Biochemist: The target is GABARAP, the gamma-aminobutyric acid receptor-associated protein, with this sequence: MKWAYKDENPFERRLAEGKKIRNKYPDRIPVIVEKHPTSRLKDLDKKKYLVPSDLTVGQFYFLIRKRIQLRPEESLFFFVNNVIPQTMTTMGQLYRDHFEEDLFLYIAYNDESVYGS

The starting design is an 80-residue minibinder: GEEDLSPNQLPVFRRMKRELRRNRRRELRAARAAGASEAELQAIRAKHRQNKVEHVEDIKEGWVFEGGDDEEDDDEDDDQ

Computed backbone of the complex, before any changes:
């Protein structure tokens, strides 16, 4: 996955932002959400999200589907480190297991269930 | 300030103001229970005052605040 956020922001800037935002909103998880490059889905207008730690992946699916205006028949898949997370997993659990050195959790979304295709 | 936000940003701002107030109240209560000095309490209050000011800037810089304790999606104004 090639992340626009990482291309546009050097590591030092991302780390500084991550530290600041974690300190300011300690009960929220900072997430970068970007469309997989091969996906036919709409791009999100914003890539930086702050979500409650107890929000589930299933709840986040609903929020993202709403923001990209998916119809009920259209598929949406999340990928964290190239793996589809379980719907009952919380964002706090994902963060603890997958946060990166810049203190962000990175989630890719795609209309296909195969990462990297 | 608040007047700089678009109509789409105001409900998010109001929800987060309520959350920030609850976080402040919770932190102060915990600090008092732990025996915090008045100086420590004042530092906590100053921190939260600054966080409230900076919250508008975070929205302007493109942070999206999804989910939370306000599931009604109304824009009730607690500040009047």
């Amino acid at each position: 996955m090639k992340w626009a956020y990482k291309d546009e922001n050097p590591f030092e800037r991302r780390l500084a932002e991550g530290k600041k935002i974690r300190n300011k909103y300690p009960d929220r998880i900072p997430v970068i959400v970007e469309k997989h490059p091969t996906s036919r889905l709409k791009d999100l207008d914003k890539k930086k999200y702050l979500v409650p730690s107890d929000l589930t992946v299933g709840q986040f699916y609903f929020l993202i589907r709403k923001r990209i205006q998916l119809r009920p028949e259209e598929s949406l898949f999340f990928f964290v480190n190239n793996v589809i997370p379980q719907t009952m997993t919380t964002m706090g659990q994902l963060y603890r297991d997958h946060f990166e050195e810049d203190l962000f959790l990175y989630i890719a979304y795609n209309d296909e269930s195969v990462y990297g295709s | 300030g608040e007047e700089d936000l678009s109509p789409n940003q105001l409900p998010v701002f109001r929800r987060m103001k309520r959350e920030l107030r609850r976080n402040r109240r919770r932190e102060l209560r915990a600090a008092r229970a732990a025996g915090a000095s008045e100086a420590e309490l004042q530092a906590i209050r100053a921190k939260h005052r600054q966080n409230k000011v900076e919250h508008v800037e975070d929205i302007k810089e493109g942070w999206v605040f999804e989910g939370g304790d306000d599931e009604e999606d109304d824009d009730e104004d607690d500040d009047q």

Where do they meet?

Structural biologist: Two binder helices lie against the target's K24, Y25 and R28. The binder's W63 nestles among the target's I21, P30, L50 and F104, and a short binder strand then pairs with the target's backbone at K48 and L50. Every structure and effect on binding here comes from computation rather than experiment.

Biochemist: What does the binder mutation R26I do in round one?

Structural biologist: It is predicted to be harmful. R26, on the first helix, forms a salt bridge with the target's D27, which isoleucine cannot do. The variant has no reliable pose, so blaming that loss is an inference.

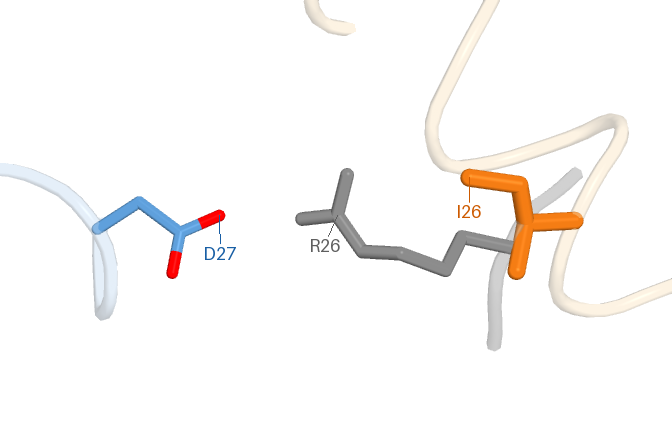
R26I near the target's D27, with the old side chain gray, the new orange and target residues blue. Throughout, dashed lines are the polar contacts of just the one model drawn; the text goes by what most predictions agree on, which may be fewer bonds.

Biochemist: And D58E, on the second helix?

Structural biologist: It ranks lower. The aspartate pairs with the target's K24 and hydrogen-bonds to its Y25. Glutamate keeps the charge with longer reach, but the complex is too uncertain to show what goes wrong.

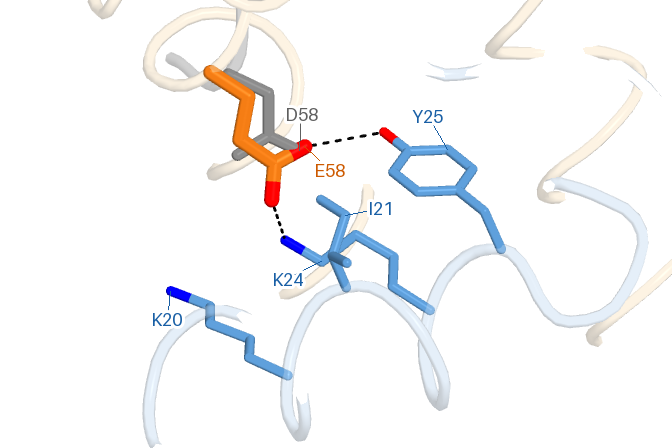
D58E with the target's K20, I21, K24 and Y25.

Biochemist: What about E54P, one turn earlier?

Structural biologist: Predicted binding is reduced. E54 rests against the target's K24 and forms a salt bridge with it. Proline removes the charge and may kink the helix, though no dependable pose confirms this.

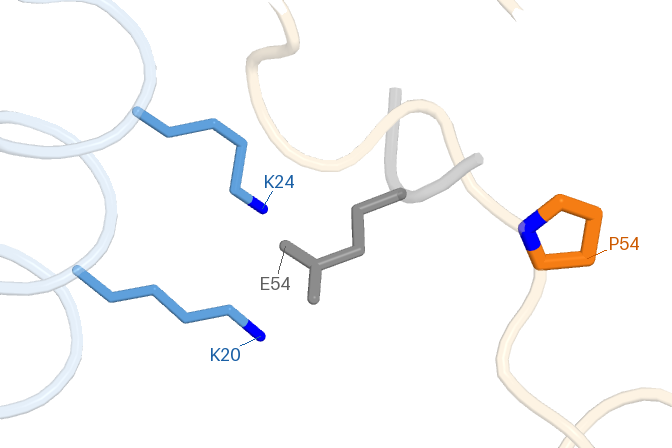
E54P laid onto the earlier pose, with the target's K20 and K24.

Biochemist: How does N51Y fare on that helix?

Structural biologist: It outperforms the start in silico and becomes the working design. Asparagine touches only the target's K24, while tyrosine also reaches its N23. The broad ring probably covers more of that surface.

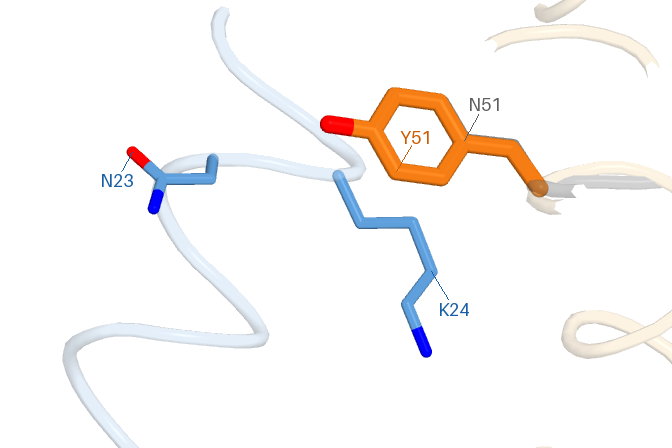
N51Y with the target's N23 and K24.

Biochemist: And N8E, on the first helix?

Structural biologist: Predicted binding is unchanged, and the mutation is not kept. Neither side chain makes lasting contact with the target.

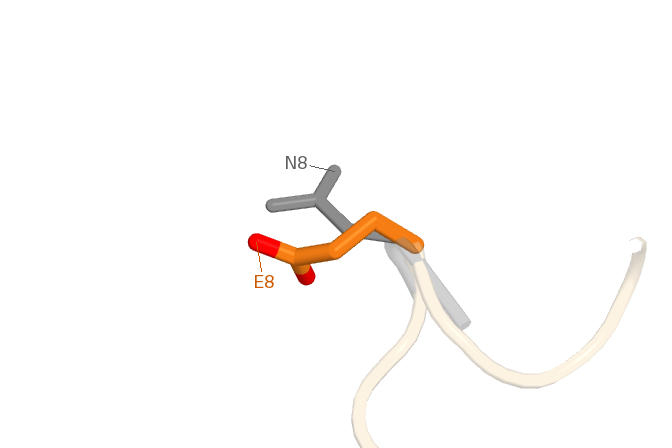
N8E, with no target residue near enough to draw.

Biochemist: What happens with Y51E?

Structural biologist: It underperforms the working design in silico. Glutamate gives up the ring's contacts with the target's N23 and K24, and the binder's M16 leaves the target's Y25 and R28. A charge complementary to lysine apparently cannot replace the packing.

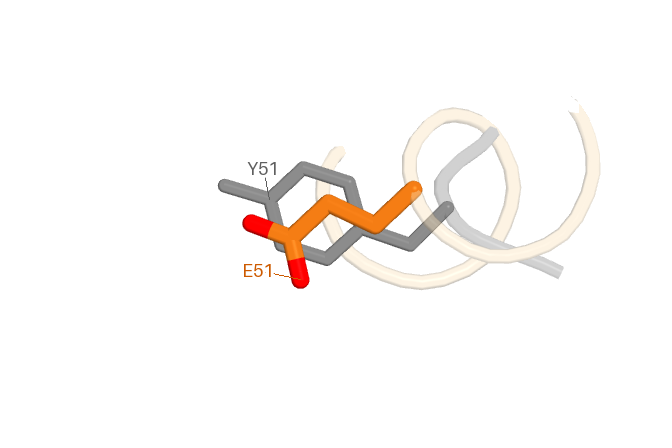
Y51E, with the old binder laid onto the new pose and no target residue near enough to draw.

Biochemist: Next is L20V, on the first helix.

Structural biologist: It ranks far lower. Leucine lies against the target's Y25. Valine is shorter and less suited to helices, and either could matter, but the variant cannot be placed with confidence.

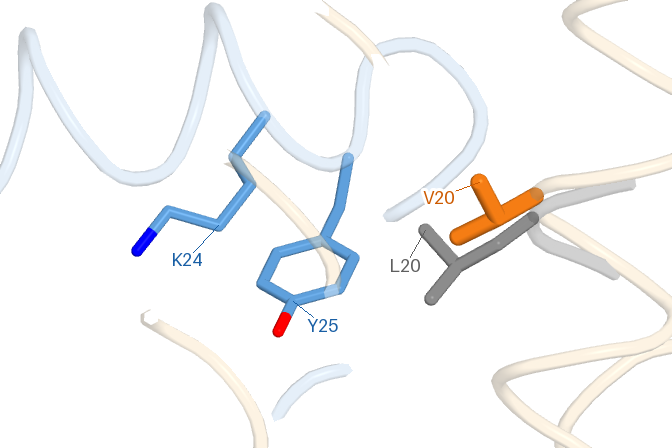
L20V laid onto the earlier pose, with the target's K24 and Y25.

Biochemist: What about Q9E and F13V together?

Structural biologist: Predicted binding is improved, and both join N51Y in the working design. Neither first-helix position touches the target consistently, before or after, so contacts do not explain the gain, and neither mutation can be credited alone.

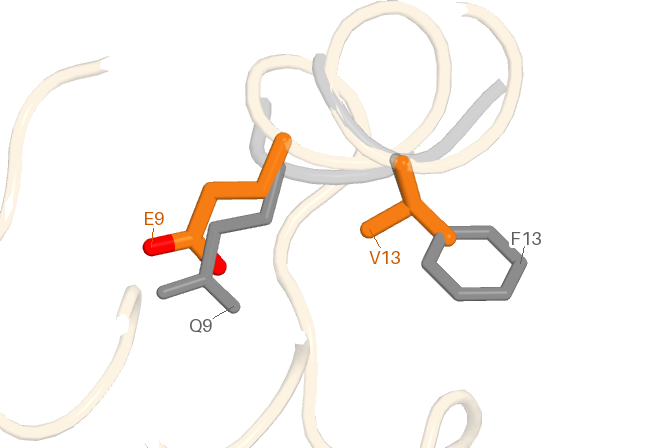
Q9E and F13V, with no target residue near enough to draw.

Biochemist: And the charge reversal E19R?

Structural biologist: That is predicted to be harmful. On the first helix, a salt bridge with the target's R28 gives way to two neighbouring positive charges. The binder's M16 and L20 also lose their packing, despite gains at its D58 and F65. Repulsion plausibly shifts the helix.

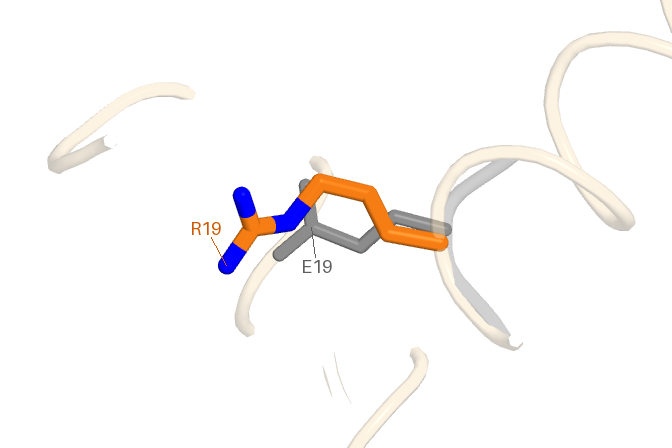
E19R, with the old binder laid onto the new pose and no target residue near enough to draw.

Biochemist: How does F65H do, in the strand?

Structural biologist: Predicted binding is sharply reduced. Phenylalanine lies against the target's Y25 and L50. Histidine keeps L50 and hydrogen-bonds to the target's R28 but leaves Y25, which also loses its hydrogen bond to the binder's D58. New contacts elsewhere do not compensate, suggesting this spot prefers a nonpolar ring.

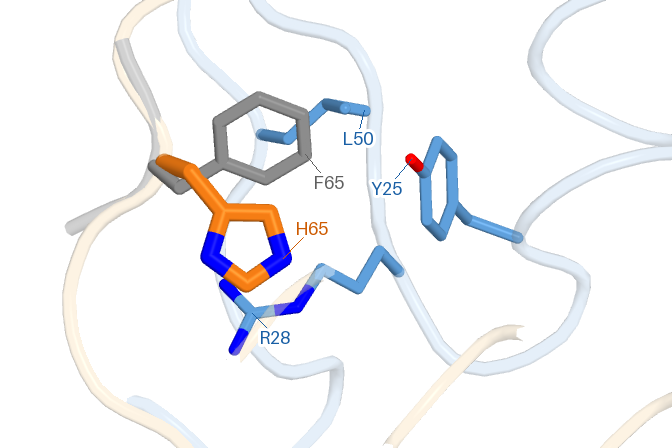
F65H with the target's Y25, R28 and L50.

Biochemist: What does Y51T do?

Structural biologist: It ranks far lower, with no trustworthy pose. Threonine probably cannot cover the target's K24 as tyrosine does, which fits the ring also outranking asparagine and glutamate.

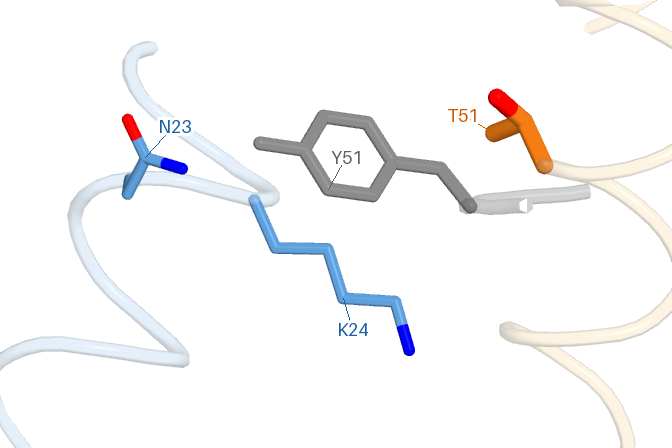
Y51T with the target's N23 and K24.

Biochemist: And L20P?

Structural biologist: It underperforms badly in silico. The pose is again uncertain, but proline, like valine, lacks leucine's reach toward the target's Y25, and it is likely to disrupt the helix too.

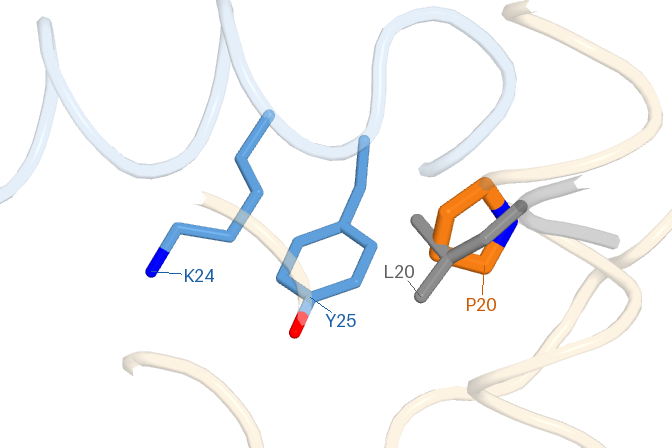
L20P laid onto the earlier pose, with the target's K24 and Y25.

Biochemist: What about H55L, on the second helix?

Structural biologist: It is predicted to be very helpful and enters the working design. Histidine, hydrogen-bonded to the target's Y25 at the start, by now only grazes it, whereas leucine settles against it. A nonpolar side chain seems a better neighbour for that ring.

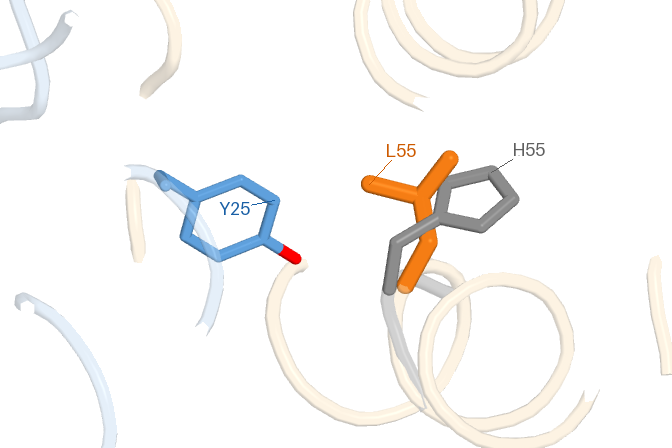
H55L with the target's Y25.

Biochemist: Then L55V?

Structural biologist: It is predicted to be harmless, though leucine stays. Valine only brushes the target's Y25, so the advantage over histidine may owe more to nonpolar character than to close packing.

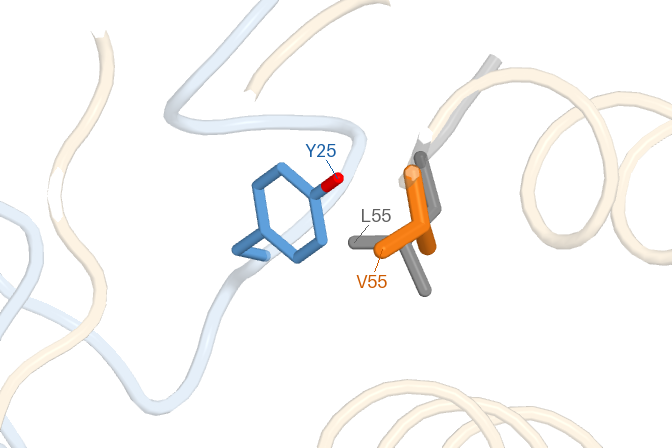
L55V with the target's Y25.

Biochemist: What comes of E61A with G67M?

Structural biologist: Predicted binding is essentially unchanged, and neither is kept. Alanine, on the second helix, removes a negative charge near the target's E17 and retains the backbone hydrogen bond to its K48. Methionine, just past the strand, loses glycine's backbone hydrogen bond to the target's R28 and merely skims R28 and P52. The effects may cancel, or both may be small.

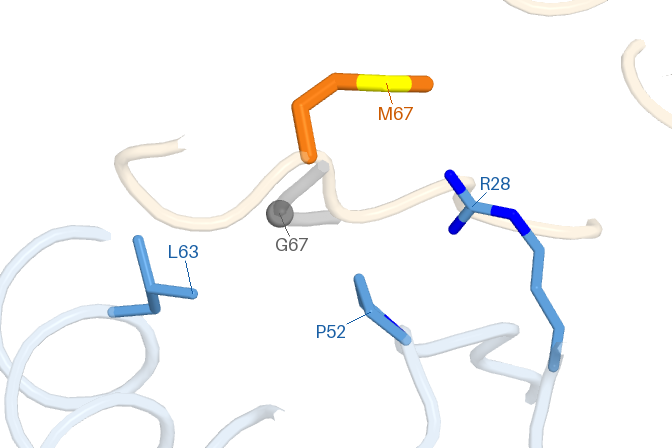
G67M with the target's R28, P52 and L63.

Biochemist: And D58E combined with V64I?

Structural biologist: The pair ranks about level and is not adopted. Isoleucine preserves valine's strand pairing and its packing on the target's K46, Y49 and R67. Glutamate keeps both polar links and adds packing on the target's I21, K24 and Y25, while the binder's L55 loses contact with Y25. Since D58E alone ranks lower in round two, its effect seems to depend on the surrounding sequence.

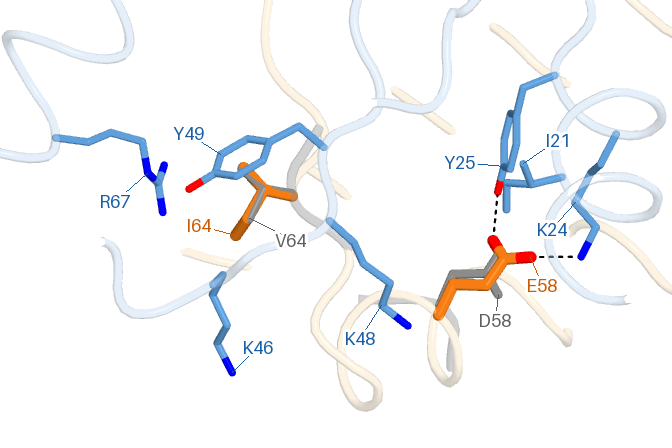
V64I and D58E with the target's I21, K24, Y25, K46, K48, Y49 and R67.

Biochemist: How about G68P, in the loop after the strand?

Structural biologist: It is predicted to be harmless and is left out. Glycine grazes the target's R28 and P52, and proline grazes the target's L55. The binder's G67 loses its hydrogen bond to R28, apparently at little cost.

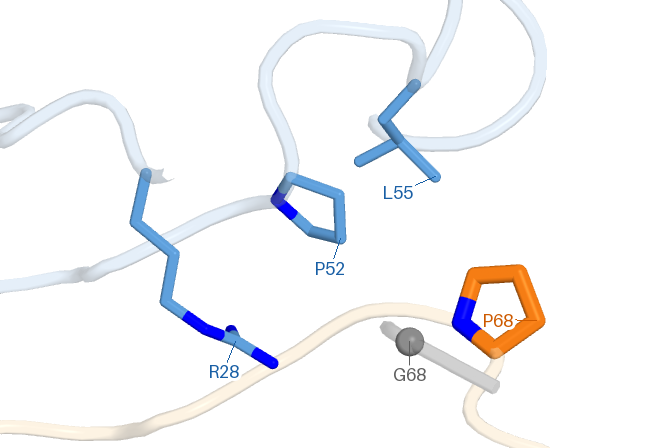
G68P with the target's R28, P52 and L55.

Biochemist: Which design is best overall?

Structural biologist: The one carrying Q9E, F13V, N51Y and H55L, which ranks far higher than the start and has a confidently predicted interface: GEEDLSPNELPVVRRMKRELRRNRRRELRAARAAGASEAELQAIRAKHRQYKVELVEDIKEGWVFEGGDDEEDDDEDDDQ

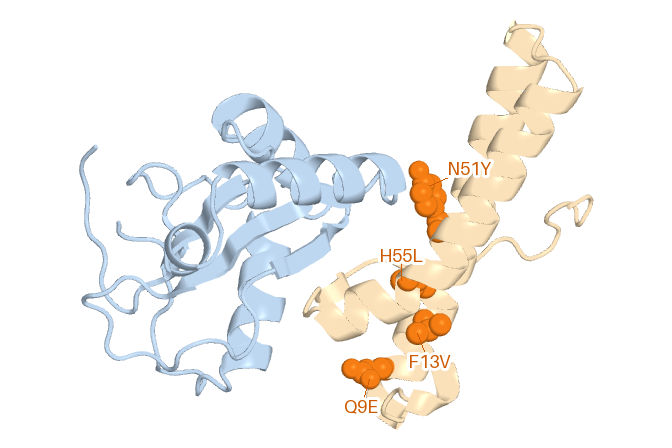
The final complex, with the target pale blue, the binder pale orange and side chains that differ from the start as orange spheres.

Biochemist: So what does this target want from a binder?

Structural biologist: The predictions favor nonpolar side chains around the target's Y25: leucine at binder position 20, leucine or valine at 55, and phenylalanine at 65. They also favor tyrosine at 51, against the target's K24.

Complementary charges border that patch, with the binder's E19 facing the target's R28, its R26 facing D27, and its E54 and D58 facing K24. The binder's W63 fills the hydrophobic pocket, and its V64 and E66 pair with the target's strand, although W63 and E66 are never varied, so their importance is inferred from contacts alone. Binder positions 8 and 68 tolerate the changes tried.

The predictions argue against proline at helical contacts, a shorter side chain at 20, a positive charge at 19, loss of the arginine at 26, histidine at 55 or 65, and smaller polar replacements for the ring at 51.